Q: An exposed phenylalanine sits among charged residues on a helix of our target, the branched-chain amino acid aminotransferase/4-amino-4-deoxychorismate lyase from Chamaesiphon. The binder is a nanobody, numbered sequentially along its chain.

Target: MGNLYWYCGELIAADTIELKIDDPGLLYGATVFTTFKTATLSTYLYELHCDRLRFSIDDLDWCQPDWAKVRSGVAYLMPHFSILRVTIFFDGRELITGRELPPNLANWQQEGVTAIIADGQLTRSLSQHKTGNYLAPWLALKQARNNNIQEAILINDRGDWLETTTGNLWGYRDGCWYTPPLSAGILPGIARSQILATLIQQNRQVLEIEWTPAWVKDLESIGYSNSVIDFIPIHTVITPVGTLNYAASHPAIAEVRSL

Starting binder: EVQLVESGGGVVQPGGSLRLSCAASGFIFSDYGMYWYRQAAGIERELIASIRTSGKTYYVDSVKGRFTISRDNSENTMYLQMNSLRAEDTGLYYCAKSFLGGGFVLRRPRAIDYWGQGTLVTVSS

Predicted structure:
């Protein structure tokens, strides 16, 4: 986080914020959020991010923010940061913060990363929404990073692979792309939606299917997507029973990187 | 391959009724919200109604109270019941979907990833 942020219509030069001690955003993570790169943000992408926020706010029966204030806060902060996070509290308060891209991002995108299968108890609650109740994915990521592992794969109670702590999963085998279905309990990612649309427009085969522990062993290449990192290959997955290896430089990856 | 096939269009007198259907295939229908758009001659496609995966609906003001959107996930089919039809309802009616899921109210046709071929509705005396 930088030392400049936007809160409730005001641009604030600080790296701290004052919240009431009984704020549900603080106590329960009663917020929804979205994160995007500033350099590649088009009006179209901005509206998709806002539409997902609107959907969650309406579905949770929360208060919509003043969208003109949200737009203004984004506009004022864009020149100062490579990444913006827009957070909407349950009562409609907007908070916009910024940060910089990870310095190793290009290396991760080119060479891929290692992931570990997360503890099955670390599930992302209300998984169709990107809420502030993010303790379990944060713990999974923290545990991975403490062991020099870049990401963690979240699983359901059957061991099916769902998503990473920050992104949607993708797999490739024999001319076909695969991603878990929304009904598996994953986030409807903005980057995921763009990859699906592009693959289908380019007449590439893509299927939404469940990633069972046995089936994932058949994939040639895997990776994850989000609106910040675009696509990062995963070359190694550490599981409780062993290590799985995948091609990080598979030629098919170009089909999803050019997005 | 995603396919959206509309049916049920036709010629009807003002005040009449029609029921449109959209048969969907090539994706998990129950995971996605669905949309009806309308295009009158010389005009861009406009959103008419949407339905979320939860069944929650949205209507534009010009059709609210007259049109009812519904879905049958077991048949992978969406419907539009159109009552009290008016001459200004004449147009080509499109079934549409977006890969975002959920059935968000999408203000712009560009946010739609797939369109059906359309079914024509003509309201004339």
């Amino acid at each position: 986080m930088g030392n400049l942020y936007w809160y409730c219509g005001e641009l604030i030069a600080a790296d701290t914020i004052e919240l009431k001690i009984d704020d549900p955003g603080l106590l329960y993570g009663a917020t929804v959020f979205t994160t995007f790169k500033t350099a590649t943000l088009s009006t179209y992408l901005y509206e998709l991010h806002c539409d997902r926020l609107r959907f969650s706010i309406d579905d949770l029966d929360w208060c919509q923010p003043d969208w003109a204030k949200v737009r203004s806060g984004v506009a004022y902060l864009m020149p100062h940061f490579s990444i913006l996070r827009v957070t909407i509290f349950f009562d409609g308060r907007e908070l916009i913060t910024g940060r910089e891209l990870p310095p190793n991002l290009a290396n991760w995108q080119q060479e891929g990363v290692t992931a570990i299968i997360a503890d099955g108890q670390l599930t992302r609650s209300l998984s169709q929404h990107k809420t502030g109740n993010y303790l379990a994915p944060w713990l999974a990521l923290k545990q991975a990073r403490n062991n020099n592992i870049q990401e963690a794969i979240l699983i359901n109670d059957r061991g099916d692979w769902l998503e990473t702590t920050t992104g949607n999963l993708w797999g490739y085998r024999d001319g076909c792309w695969y991603t878990p279905p929304l009904s598996a309990g994953i986030l409807p990612g903005i980057a995921r939606s763009q990859i699906l649309a592009t693959l289908i427009q380019q007449n590439r085969q893509v299927l939404e299917i469940e990633w069972t522990p046995a089936w994932v062993k058949d994939l040639e290449s895997i990776g994850y997507s989000n609106s910040v990192i675009d696509f990062i290959p995963i070359h190694t997955v550490i599981t409780p029973v062993g290590t799985l290896n995948y091609a990080a430089s598979h030629p098919a990856i170009a089909e999803v990187r050019s997005l | 391959e995603v396919q959206l096939v509309e049916s049920g269009g036709g010629v009807v007198q003002p005040g009449g009724s029609l029921r449109l259907s959209c048969a969907a295939s090539g994706f998990i229908f129950s995971d996605y919200g669905m949309y009806w758009y309308r295009q009158a001659a010389g005009i861009e496609r406009e959103l008419i109604a949407s339905i979320r995966t939860s069944g929650k609906t949205y209507y534009v003001d010009s059709v609210k109270g007259r049109f009812t959107i519904s879905r049958d996930n077991s048949e992978n089919t969406m419907y539009l019941q159109m009552n009290s039809l008016r001459a200004e309802d004449t147009g080509l009616y499109y079934c549409a979907k977006s890969f975002l899921g959920g059935g968000f109210v999408l203000r712009r046709p560009r946010a739609i990833d797939y369109w059906g071929q359309g079914t024509l509705v003509t309201v004339s005396s």

What are your answers based on?

A: Every structure and change in binding here is a computational prediction, with no measurement behind it.

Q: In your opinion, does D31N/G101I push the binder's affinity up or down?

A: Far down, by prediction. In CDR1, D31 hydrogen-bonds to target L182 and S183, while G101 in CDR3 grazes L182. Isoleucine may crowd that spot, but the mutant has no reliable pose, and either substitution could be responsible.

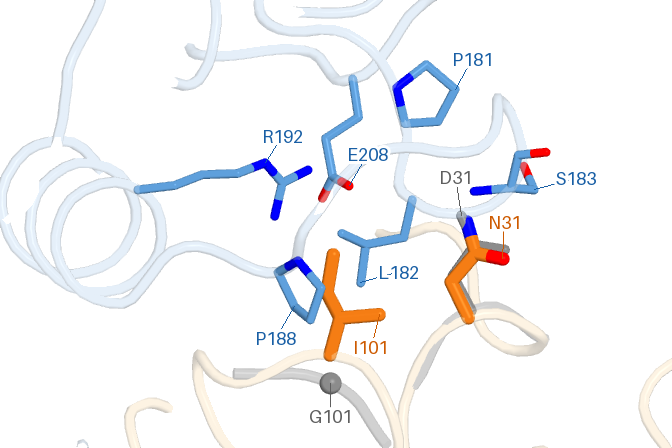
D31N/G101I overlaid on the parent pose near target L182 and S183, with old side chains gray, new ones orange and target residues blue. Each close-up shows one of several predicted models, with close polar atoms joined by dashes; some don't hold up in repeat predictions, and the text doesn't count them.

Q: If we introduce R108Y/A111G, should we expect improvement?

A: No, expect a steep decline. In CDR3, R108 forms a salt bridge with target E47, and A111 brushes target Y44 and L48. Tyrosine cannot supply that charge, which may be why the mutant finds no convincing placement.

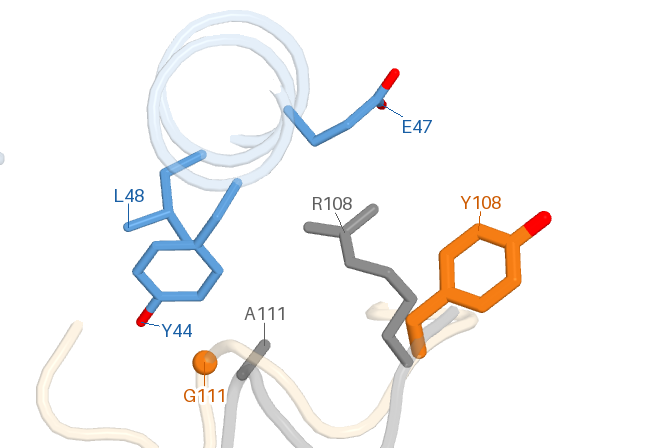
R108Y/A111G overlaid on the parent pose beside target Y44, E47 and L48.

Q: Say whether I28Y/R108K hurts or helps binding.

A: It hurts badly in the model, leaving no dependable pose. I28 in CDR1 normally rests against target P181. Lysine keeps the charge at 108, so the trouble may be its shorter reach toward target E47, tyrosine's bulk at 28, or both.

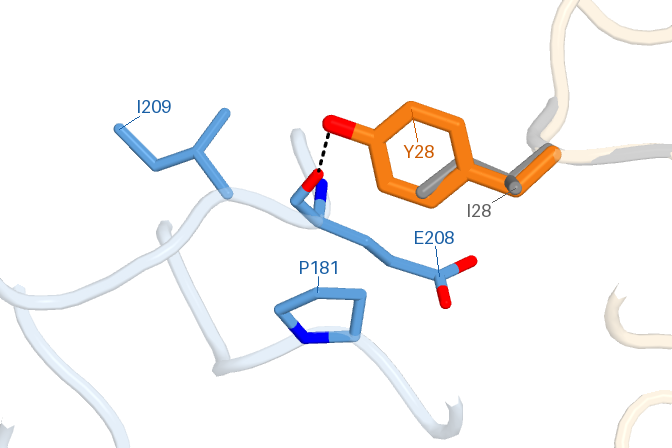
I28Y beside target P181, E208 and I209.

Q: Rate K56Y/Y114N: helps, hurts, or neutral?

A: Hurts, with a large predicted loss. It removes the CDR2 lysine that pairs with target D58 and the CDR3 ring lying against target I200. With no trustworthy pose for the mutant, the two effects remain entangled.

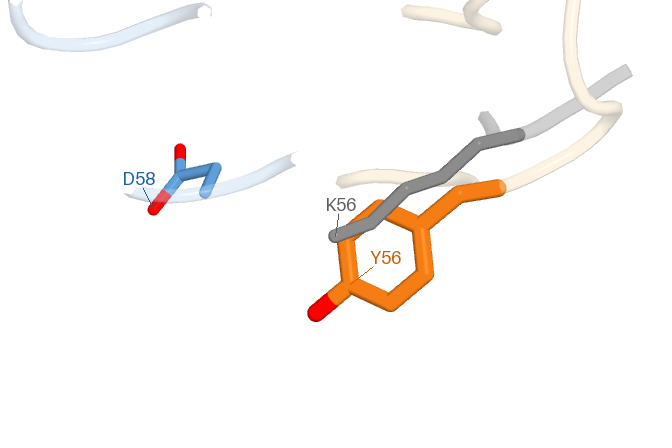
K56Y beside target D58.

Q: Does the binder bind better with F104P/Y114N?

A: No, it is predicted to be worse. F104 in CDR3 covers target D51, R52 and F55, the exposed phenylalanine. Proline only skims that helix, and N114 leaves target I200. The pose shifts, gaining some contacts but losing binder K56's salt bridge and part of F99's packing.

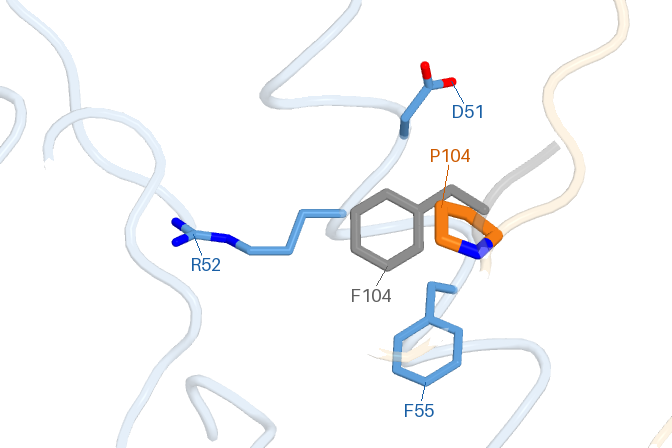
F104P beside target D51, R52 and F55.

Q: Which way would you say Y32F/F104Y moves affinity?

A: Sharply down, in the prediction. Phenylalanine lacks the hydroxyl with which Y32, in CDR1, hydrogen-bonds to target E208, while position 104 gains a hydroxyl near the target helix. No credible pose emerges to show which matters.

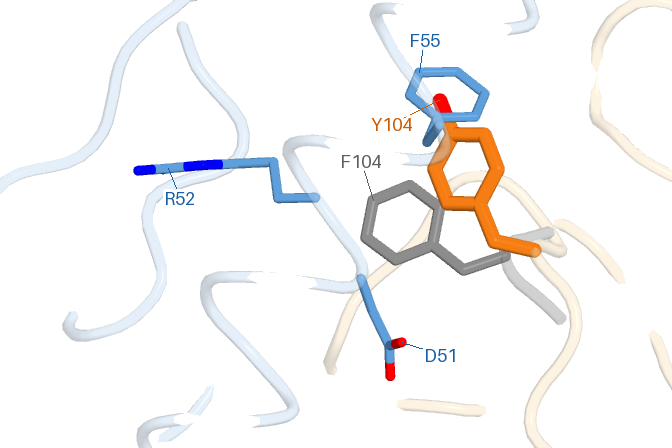
F104Y overlaid on the parent pose near target D51, R52 and F55.

Q: Should we expect G102M/R110E to improve the binder?

A: Yes, improvement is expected, and this becomes the parent sequence. In CDR3, G102 hardly reaches target F55, whereas methionine packs against it. Position 110 just brushes target Y44 before and after. Covering the ring plausibly outweighs two losses, binder D31's hydrogen bond to target L182 and binder L100's contact with target L48, though the charge reversal could also contribute.

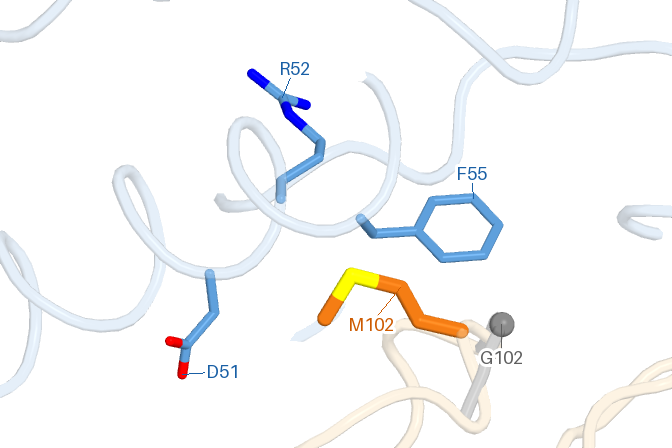
G102M beside target D51, R52 and F55.

Q: Tell me whether F99N/F104Y hurts or helps.

A: It helps predicted binding and is carried forward. F99 in CDR3 spans target S193, L196, A197 and I200; asparagine keeps the first two and adds a hydrogen bond to the S193 backbone. Binder F104 touches only target F55 in this parent, while tyrosine also reaches R54 and D58. Neither earns sole credit, but tolerance of Y104 here casts suspicion on Y32F in the earlier pair.

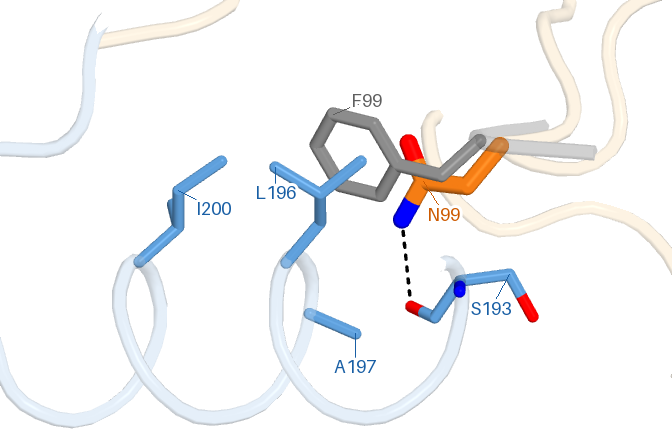
F99N beside target S193, L196, A197 and I200.

Q: How do you rate I28R/D113A: helpful, harmful, or neutral?

A: Harmful, the model says. R28 trades packing against target E208 for a bond to its backbone, contact with P181 and a salt bridge to E210. However, position 113 in CDR3 loses its faint contacts with target Y44 and A197, and binder N99 loses its hydrogen bond. Perhaps D113 helps position that loop.

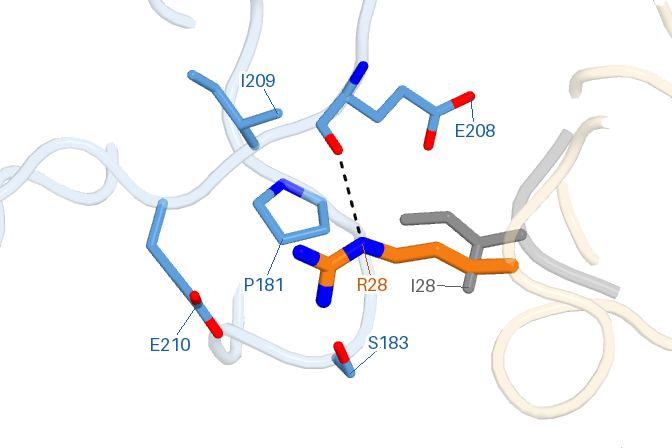
I28R beside target P181, E208 and E210.

Q: Is binding better with Y32W/N99S?

A: No, it is computed to be far worse, without a reliable pose. Tryptophan may be too large for Y32's place against target L182 and E208, and serine may be too short to reproduce N99's bond to target S193.

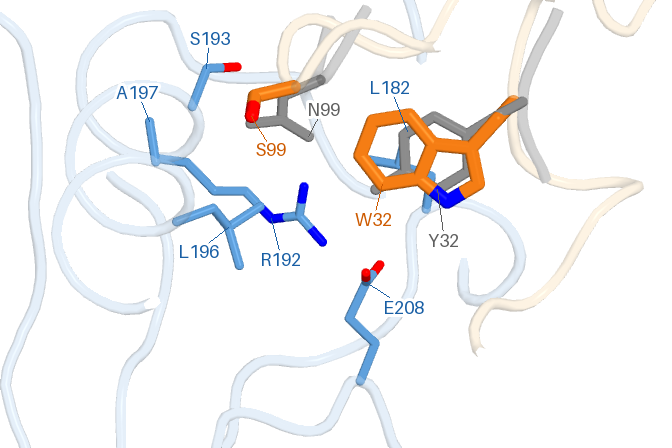
Y32W/N99S near target L182, S193, L196 and E208.

Q: I'd like your view on Y32R/N99D: affinity up or down?

A: Down a long way, as modelled, and no pose is convincing. Arginine might pair with target E208 but gives up the ring against L182. Aspartate lacks the amide with which N99 probably donates its bond to the target backbone.

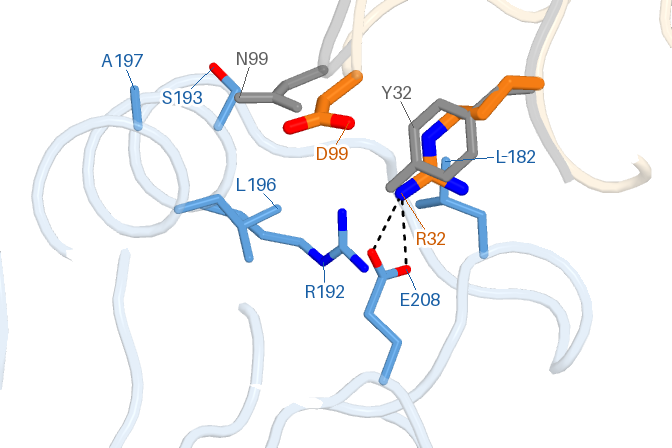
Y32R/N99D near target L182, S193, L196 and E208.

Q: With V105P/Y114V, should we expect a better binder?

A: Yes, expect improvement, making this the parent sequence. Position 105 has no steady target contact before or after, and valine gives up Y114's packing against target I200. The contacts do not explain the gain, though proline might stiffen CDR3 in a useful shape.

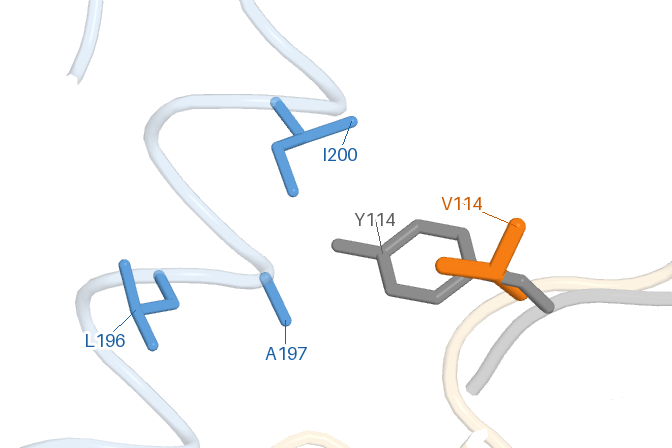
Y114V near target L196, A197 and I200.

Q: Does D31I/R52Y hurt or help?

A: It is predicted to hurt severely, with no dependable placement. Isoleucine cannot make D31's side-chain hydrogen bonds at target S183. Binder R52, in CDR2, lies against target F55 and forms salt bridges with D58 and D59, which neutral tyrosine cannot replace.

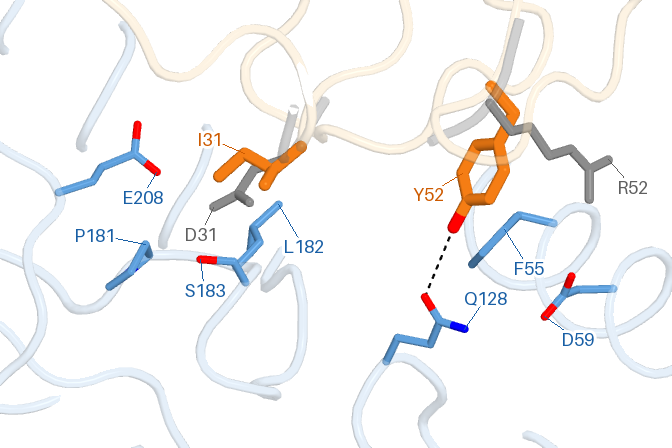
D31I/R52Y near target F55, D59, L182 and S183.

Q: Rate D31G/N99F: helps, hurts, or neutral?

A: About neutral in the prediction, so the parent sequence stays. Glycine loses the bonds to target S183, and phenylalanine exchanges the target S193 bond for packing against A197 and I200. Binder I28 leaves target E208, while binder K56 and R107 gain hydrogen bonds to target D58 and D51, respectively. Gains and losses may cancel.

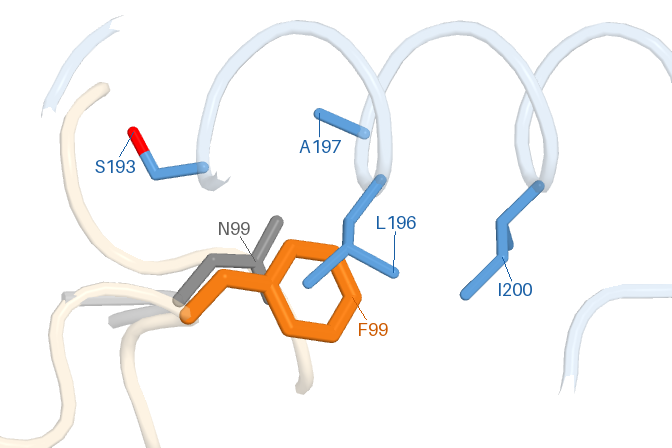
N99F beside target S193, L196, A197 and I200.

Q: Which design comes out best overall?

A: The one carrying F99N/G102M/F104Y/V105P/R110E/Y114V. It is predicted to bind far better than the start, with a confidently modelled interface.

Its sequence: EVQLVESGGGVVQPGGSLRLSCAASGFIFSDYGMYWYRQAAGIERELIASIRTSGKTYYVDSVKGRFTISRDNSENTMYLQMNSLRAEDTGLYYCAKSNLGMGYPLRRPEAIDVWGQGTLVTVSS

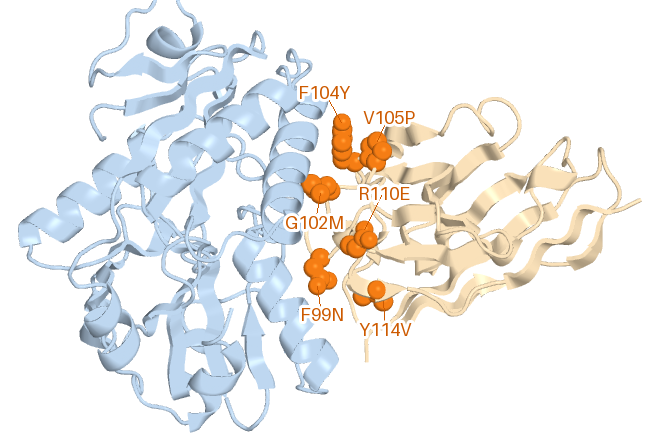
The final complex, with the target pale blue, the binder pale orange and side chains that differ from the start as orange spheres.

Q: What does this target want from a binder?

A: The predictions favor surrounding target F55 with packing side chains, binder M102 and Y104, and meeting the nearby acids with positive charges: binder R52 and K56 at target D58, with R52 also reaching D59, and binder R108 at target E47 and D51.

Across the site, they favor binder Y32 against target L182 and E208, and binder L100 against target I190. Binder D31 and N99 supply hydrogen bonds, although glycine and phenylalanine together do about as well. A ring at binder 114 appears dispensable.

They argue against replacing Y32, removing those positive charges or stripping the ring from position 104. Because the substitutions come in pairs, each of these single-position preferences remains an inference.